The target is an HPt domain-containing protein from an unclassified Pseudomonas.

Target sequence: MDALLLPVALREVFISTLRADIQRIEIALDTGNTLHAAQCFHSVAGALGVVNALPLARACVELENQLREQRPGSGLELQARQLAQRLTLFLDQLEQ

Starting nanobody, numbered sequentially along the chain: EVQLVESGGGLVQAGGSLRLSCVASGITISFSSTAWYRQPPGNERDWVATIFSDRTAYADSVKGRFTVSRDNAKNTLYLQMNSLEPEDTATYYCWDYLDRIWGQGTLVTVSS

In silico complex, binder last:
Amino acid sequence: MDALLLPVALREVFISTLRADIQRIEIALDTGNTLHAAQCFHSVAGALGVVNALPLARACVELENQLREQRPGSGLELQARQLAQRLTLFLDQLEQ
Amino acid sequence: EVQLVESGGGLVQAGGSLRLSCVASGITISFSSTAWYRQPPGNERDWVATIFSDRTAYADSVKGRFTVSRDNAKNTLYLQMNSLEPEDTATYYCWDYLDRIWGQGTLVTVSS
């Protein structure tokens, strides 16, 4: 909903940026690059703030911090993929 | 608690330049997404520019003249304003999207 209140140019940039970041997260996870995945979640959190999606933004910040701590075997990859799916569903709803 | 403080405003002649600063204190995520707004005398606040991720967006009225940048080491957001016009006269505010807070504002007056 808050995305509809943005200037048109900002809304388009927001949606395209977020979809690109989700793809980068998936690629980083596929290649084992957890630091890059963390960097992408950081960018996503900032973008989510623009549309006032604060619970999702907070989830991204929390996962970013966990990925930077580099704790193997914690189920972090599954959590990251699940959050990426939540982000994809969020964007799909905004475009309907 | 996050606090935003703008500075760098002043009186400048048309065609001149100013650089505004917005310094954040408090939570480390305060500049992940940030905007500049301005309020001309007697009018509502208008969006000027936003920075998020590695992207920036500008209002049409300032595109090409204003540039947003960030210095993470100083926790500072900048607005470089060039080719200033009298219509740019306003109080300029920074806004943090994640913390949903405004700074106190800094006055820019552009004389013809």

All structures and outcomes here were computed, and none was measured by experiment.

Under R55Y, the binder's predicted affinity moved downward. R55, in the nanobody's CDR2 loop, had rested against the target's T17, and the tyrosine variant could not be placed reliably on the target. A rigid ring may suit this helix surface less well than a flexible arginine, so the starting design remained the parent, the best design so far.

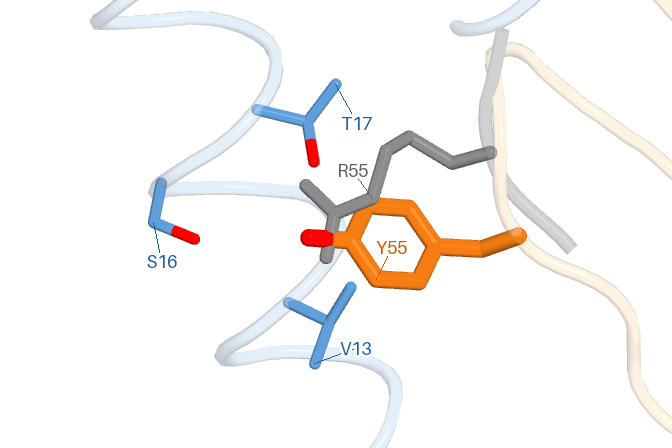
R55Y beside the target's V13, S16 and T17, with the old side chain gray, the new one orange and target residues blue. Dashes in these pictures mark polar contacts in a single prediction; a bond that most other predictions lack is treated as absent in the text.

I'd call the CDR2 pair S53A/A57N a loser for predicted binding. S53 had hydrogen bonded to the backbone of the target's S43, whereas alanine, with no hydroxyl, only grazed S43 and T17. N57 kept the old contact with the target's L10 and added V13, while the binder's S32 picked up the target's H42. The lost bond is a plausible cause, though the two changes were not separated.

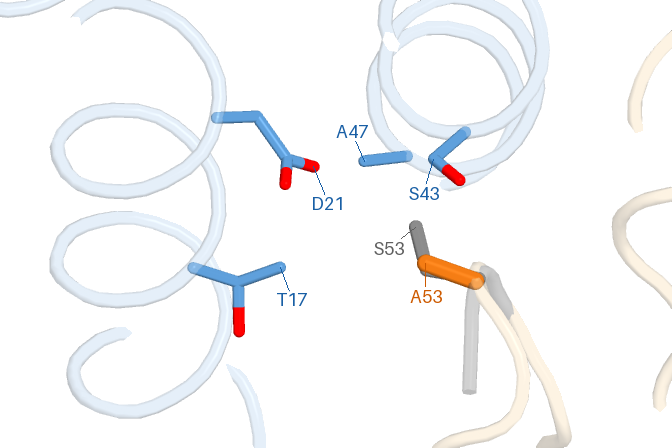
S53A near the target's T17, D21, S43 and A47.

The binder was modified through S32W, and its computed affinity fell. This CDR1 serine had only brushed the target's H42 and G46, and with tryptophan no dependable binding arrangement emerged. A light contact does not necessarily leave room for a large side chain.

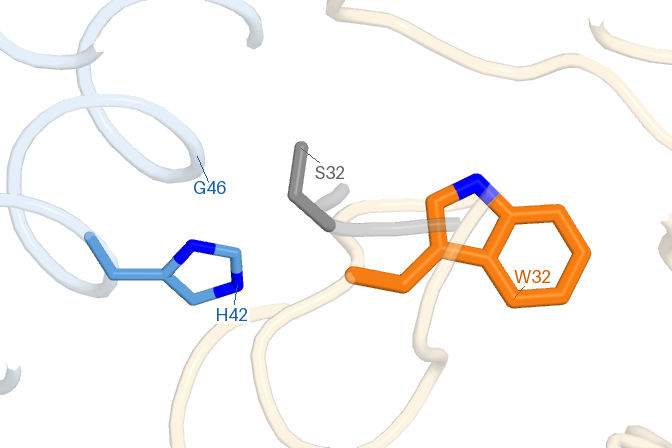
S32W beside the target's H42 and G46.

Upon F31G/D99H, the complex was predicted to form far more readily, and this variant became the parent. F31 in CDR1 had made no consistent contact, and G31 only skimmed the target's H42 and G46. Position 99 in CDR3 had no lasting contact before or after, so direct contacts don't explain the gain. Glycine may have let CDR1 settle differently, or losing the aspartate's charge may have helped, but neither change can take the credit alone.

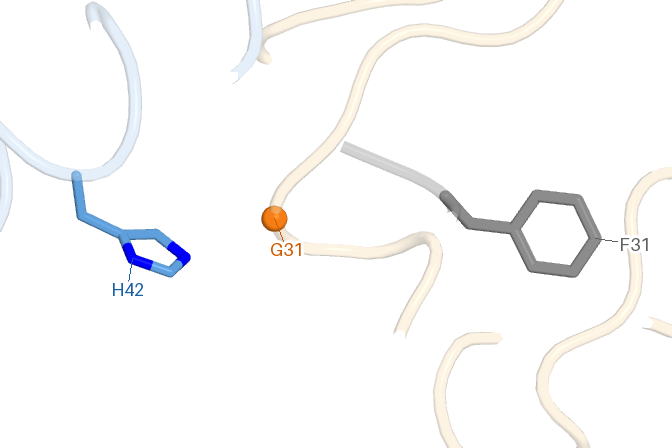
F31G near the target's H42, with the old binder laid onto the new pose.

With Y58T/R100F, the modelled affinity hardly moved, and the parent was kept. Position 58 in CDR2 stayed at the fringe of the target's A9. In CDR3, R100 had hydrogen bonded to the backbone of the target's G49 and leaned on N52, while F100 lay against L54 instead. The binder's S33 also moved its hydrogen bond from the backbone of the target's G46 to that of A47, and the binder's F52 gained the target's L10. These gains and losses may have cancelled.

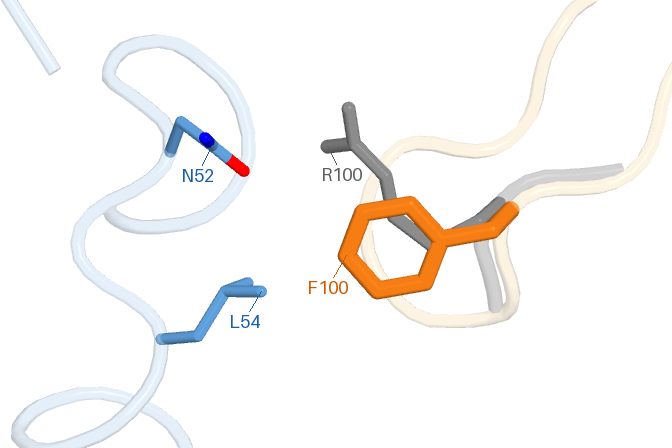
R100F near the target's N52 and L54, with the old binder laid onto the new pose.

I'd call F52T a heavy loser for predicted binding. F52 in CDR2 had nestled among the target's V13, F14, T17, A47 and V50, a largely hydrophobic patch spanning two helices. The threonine variant found no convincing fit, probably because a small, polar side chain covers that patch poorly.

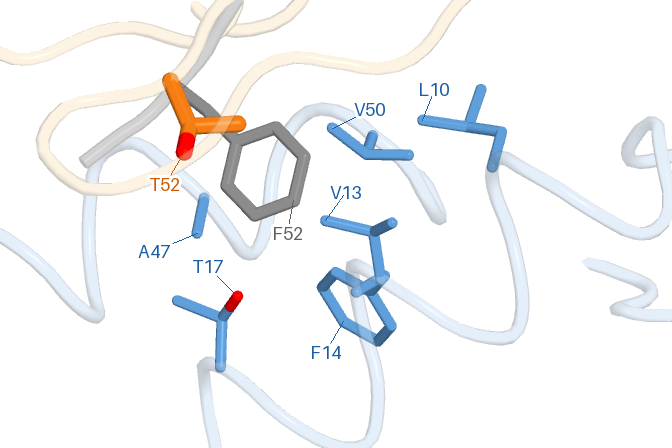
F52T laid onto the earlier pose, among the target's V13, F14, T17, A47 and V50.

The next change was F52Y, and the expected affinity fell sharply. Tyrosine adds just a hydroxyl to the ring that had sat on the hydrophobic patch, yet the complex could no longer be modelled with confidence. Burying a hydroxyl takes both space and a hydrogen bond partner, and this site may offer neither.

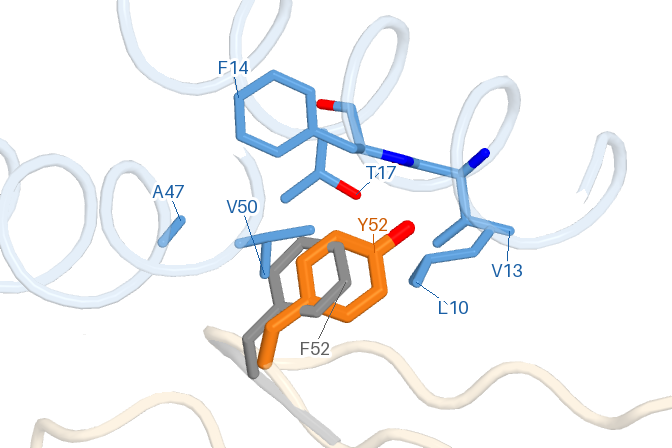
F52Y laid onto the earlier pose, among the target's V13, F14, T17, A47 and V50.

After S32N, the modelled complex formed less readily. Asparagine gave up the serine's faint touch on the target's G46, and over in CDR3, R100 lost its hold on the target's G49 and N52. As with tryptophan, a larger residue here may have disturbed how the binder sat.

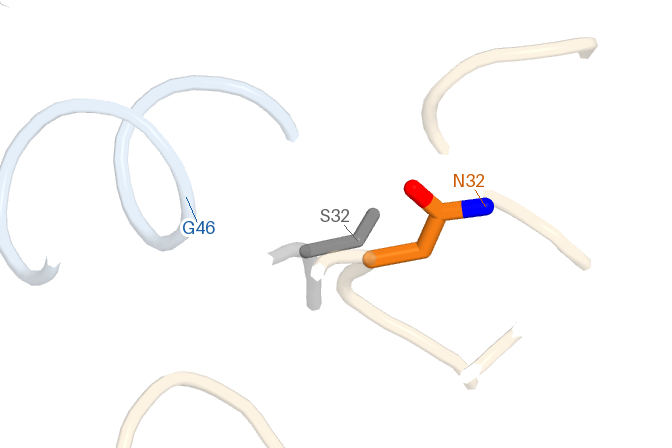
S32N beside the target's G46.

Under Y97I, predicted affinity dropped steeply. Y97 in CDR3 had lain across the target's G49 and V50, and the isoleucine variant had no trustworthy placement. Glycine leaves a flat spot on a helix, which an aromatic ring probably covers better than a branched side chain can.

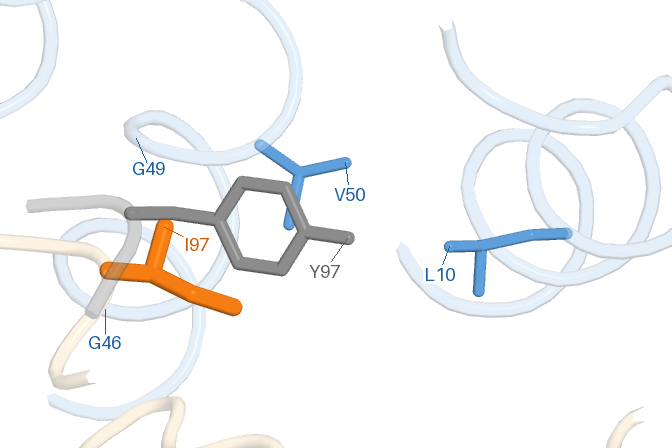
Y97I near the target's L10, G46, G49 and V50.

I'd count Y97S as a big loss for computed binding. Serine still met the target's G49 but no longer reached V50, and the binder's R100 switched its hydrogen bond from the target's G49 backbone to N52. Both replacements at 97 suggest that the broad tyrosine side chain matters.

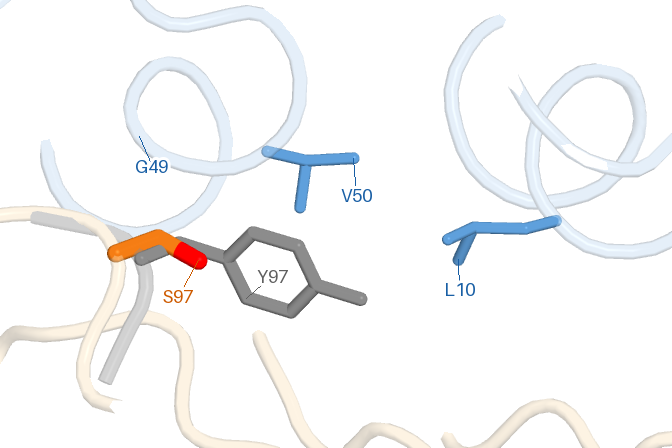
Y97S near the target's L10, G49 and V50.

CDR2 was altered through S53L, and the modelled affinity fell a long way. Leucine pressed against the target's S43 but could not make the serine's hydrogen bond to its backbone. The binder's R100 also lost its bond to the target's G49. Greasy bulk seems a poor substitute for a small hydroxyl side chain here.

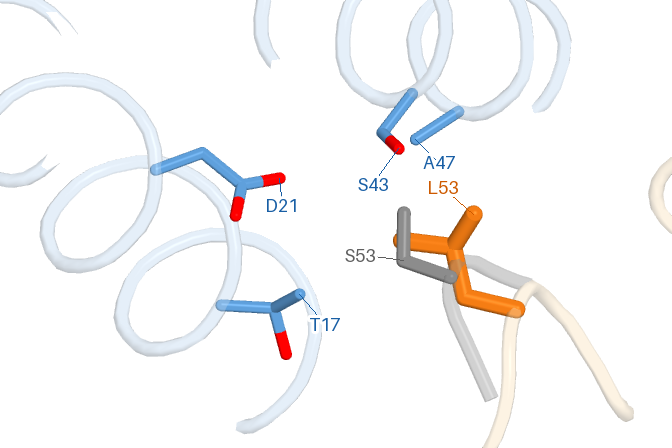
S53L near the target's T17, D21, S43 and A47.

Upon F52I, the complex was expected to form more readily, and the change joined F31G/D99H in a new parent. Isoleucine kept the ring's contacts with the target's V13, F14, T17, A47 and V50, and in this model also reached L10. In CDR1, T28 came to rest on the target's H42, and S33 settled against G46 and bonded to the A47 backbone, although the binder's R100 slipped off the target's N52. Isoleucine is more compact than phenylalanine and, unlike threonine, fully nonpolar, so it may fill the patch while letting CDR1 draw closer.

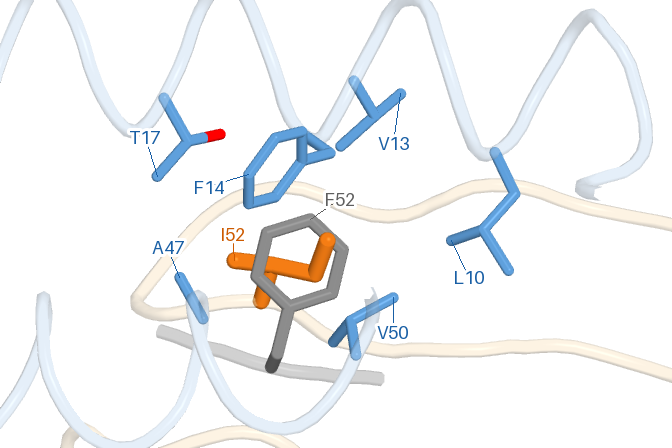
F52I among the target's L10, V13, F14, T17, A47 and V50.

Under S53T, the predicted affinity moved upward, and this change was carried forward too. The parent's serine had hydrogen bonded to the target's S43, whereas threonine bonded to D21 and fitted against both D21 and S43. Threonine keeps the hydroxyl that alanine and leucine lacked, and its extra methyl probably adds packing without much bulk.

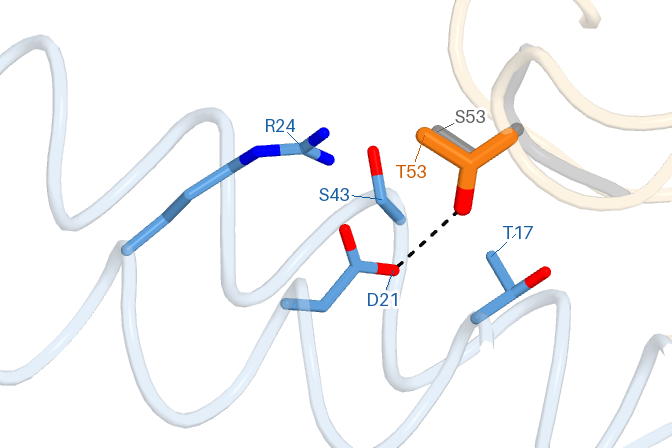
S53T near the target's T17, D21, R24 and S43.

I'd call T53N/R55H a loser by a wide margin for modelled binding. N53 still bonded to the target's D21 and touched S43, but no longer packed against D21. H55 stayed on the target's T17 while losing the arginine's hydrogen bonds to S16. Any relief from removing a positive charge near the target's R24 was evidently not enough. In CDR1, T28 and the S30 backbone let go of the target's H42, and the G31 backbone lost its bond to S43. Either change, or both, could be responsible.

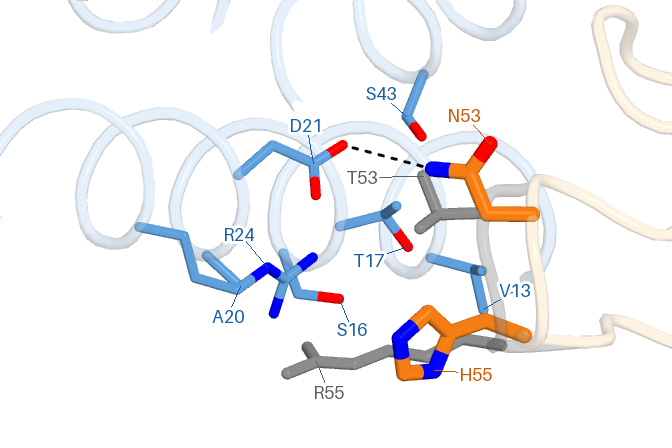
T53N/R55H near the target's S16, T17, D21, R24 and S43.

When the binder was modified through I52Y, its computed affinity plunged. The isoleucine's fit on the hydrophobic patch gave way to a complex too uncertain to interpret. Tyrosine had now fared badly in two different parents, which supports the idea that it is too long or too polar for this site.

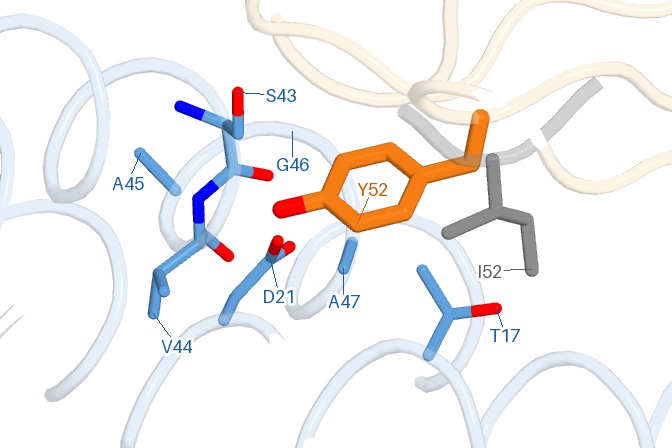
I52Y laid onto the earlier pose, near the target's T17, D21, S43 and A47.

With L98R, the complex was predicted to form much less readily. L98 in CDR3 had sat against the target's A45, while arginine made only glancing contact with H42, A45, G46 and V61. The binder's R100 regained the target's N52, but CDR1 again lost its grip on H42 and S43. A long, charged side chain seems ill suited to this small nonpolar spot.

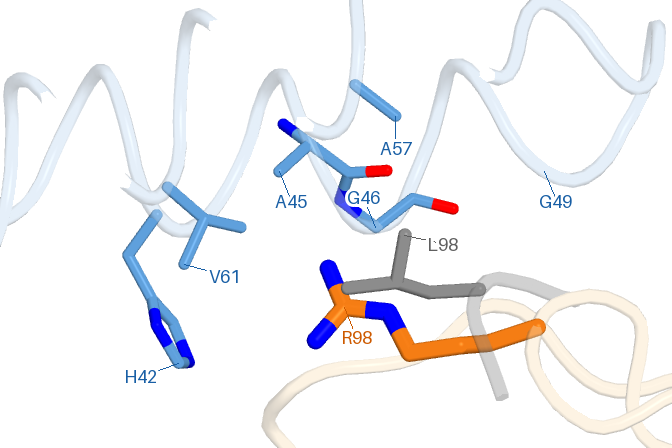
L98R near the target's H42, A45, G46 and V61.

Under S30D, the expected affinity moved downward, and the parent stayed as it was. The hydrogen bond from this CDR1 position to the target's H42 survived, as it comes from the binder's backbone, but nearby T28 lost its contact with H42. The added charge may have shifted the loop.

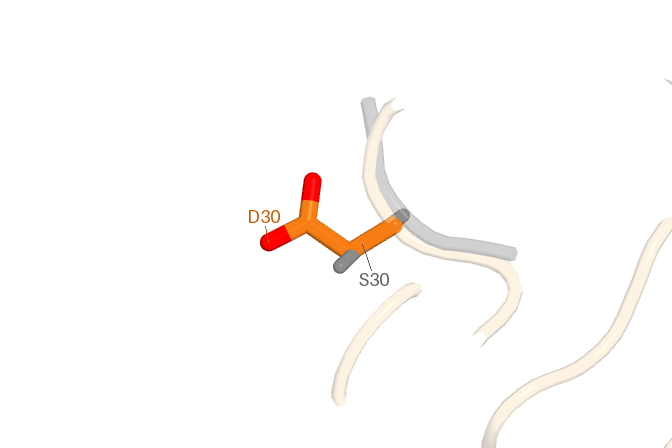
S30D, with no target residue close enough to be drawn.

The best design overall was F31G/F52I/S53T/D99H. It had a confidently modelled interface and was predicted to bind far better than the starting nanobody.

Final sequence: EVQLVESGGGLVQAGGSLRLSCVASGITISGSSTAWYRQPPGNERDWVATIITDRTAYADSVKGRFTVSRDNAKNTLYLQMNSLEPEDTATYYCWDYLHRIWGQGTLVTVSS

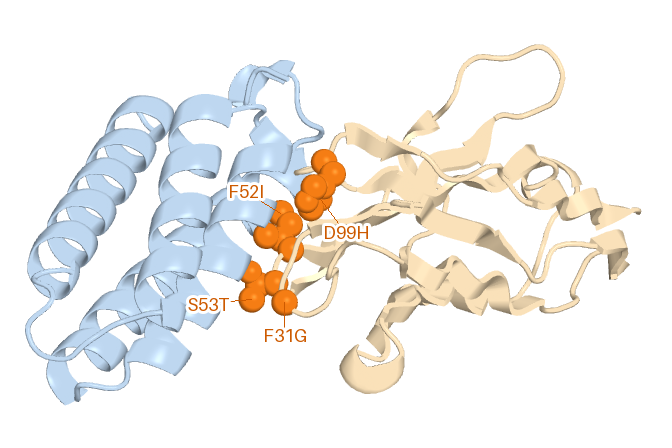
The whole final complex, with the target pale blue, the binder pale orange and the side chains that differ from the start as orange spheres.

Against this target, the predictions favor a nonpolar side chain at binder position 52, with isoleucine ahead of phenylalanine, to cover the target's V13, F14, T17, A47 and V50. At 53 they favor a small hydroxyl side chain, best of all a threonine that reaches the target's D21. In CDR3 they favor tyrosine at 97, over the target's G49 and V50, and leucine at 98, against A45.

Around that core, the favored binder keeps R55 on the target's S16 and T17, and serines at 30 and 32. It carries G31 and H99 as a pair, with the CDR1 backbone bonding to the target's H42 and S43. Its W47, T50 and A57 cover the target's L10, and its D54 forms a salt bridge with the target's R24, though none of these was tested alone.

The predictions argue against threonine or tyrosine at binder position 52, leucine at 53, larger residues at 32, tyrosine at 55, aspartate at 30, arginine at 98, and giving up the ring at 97.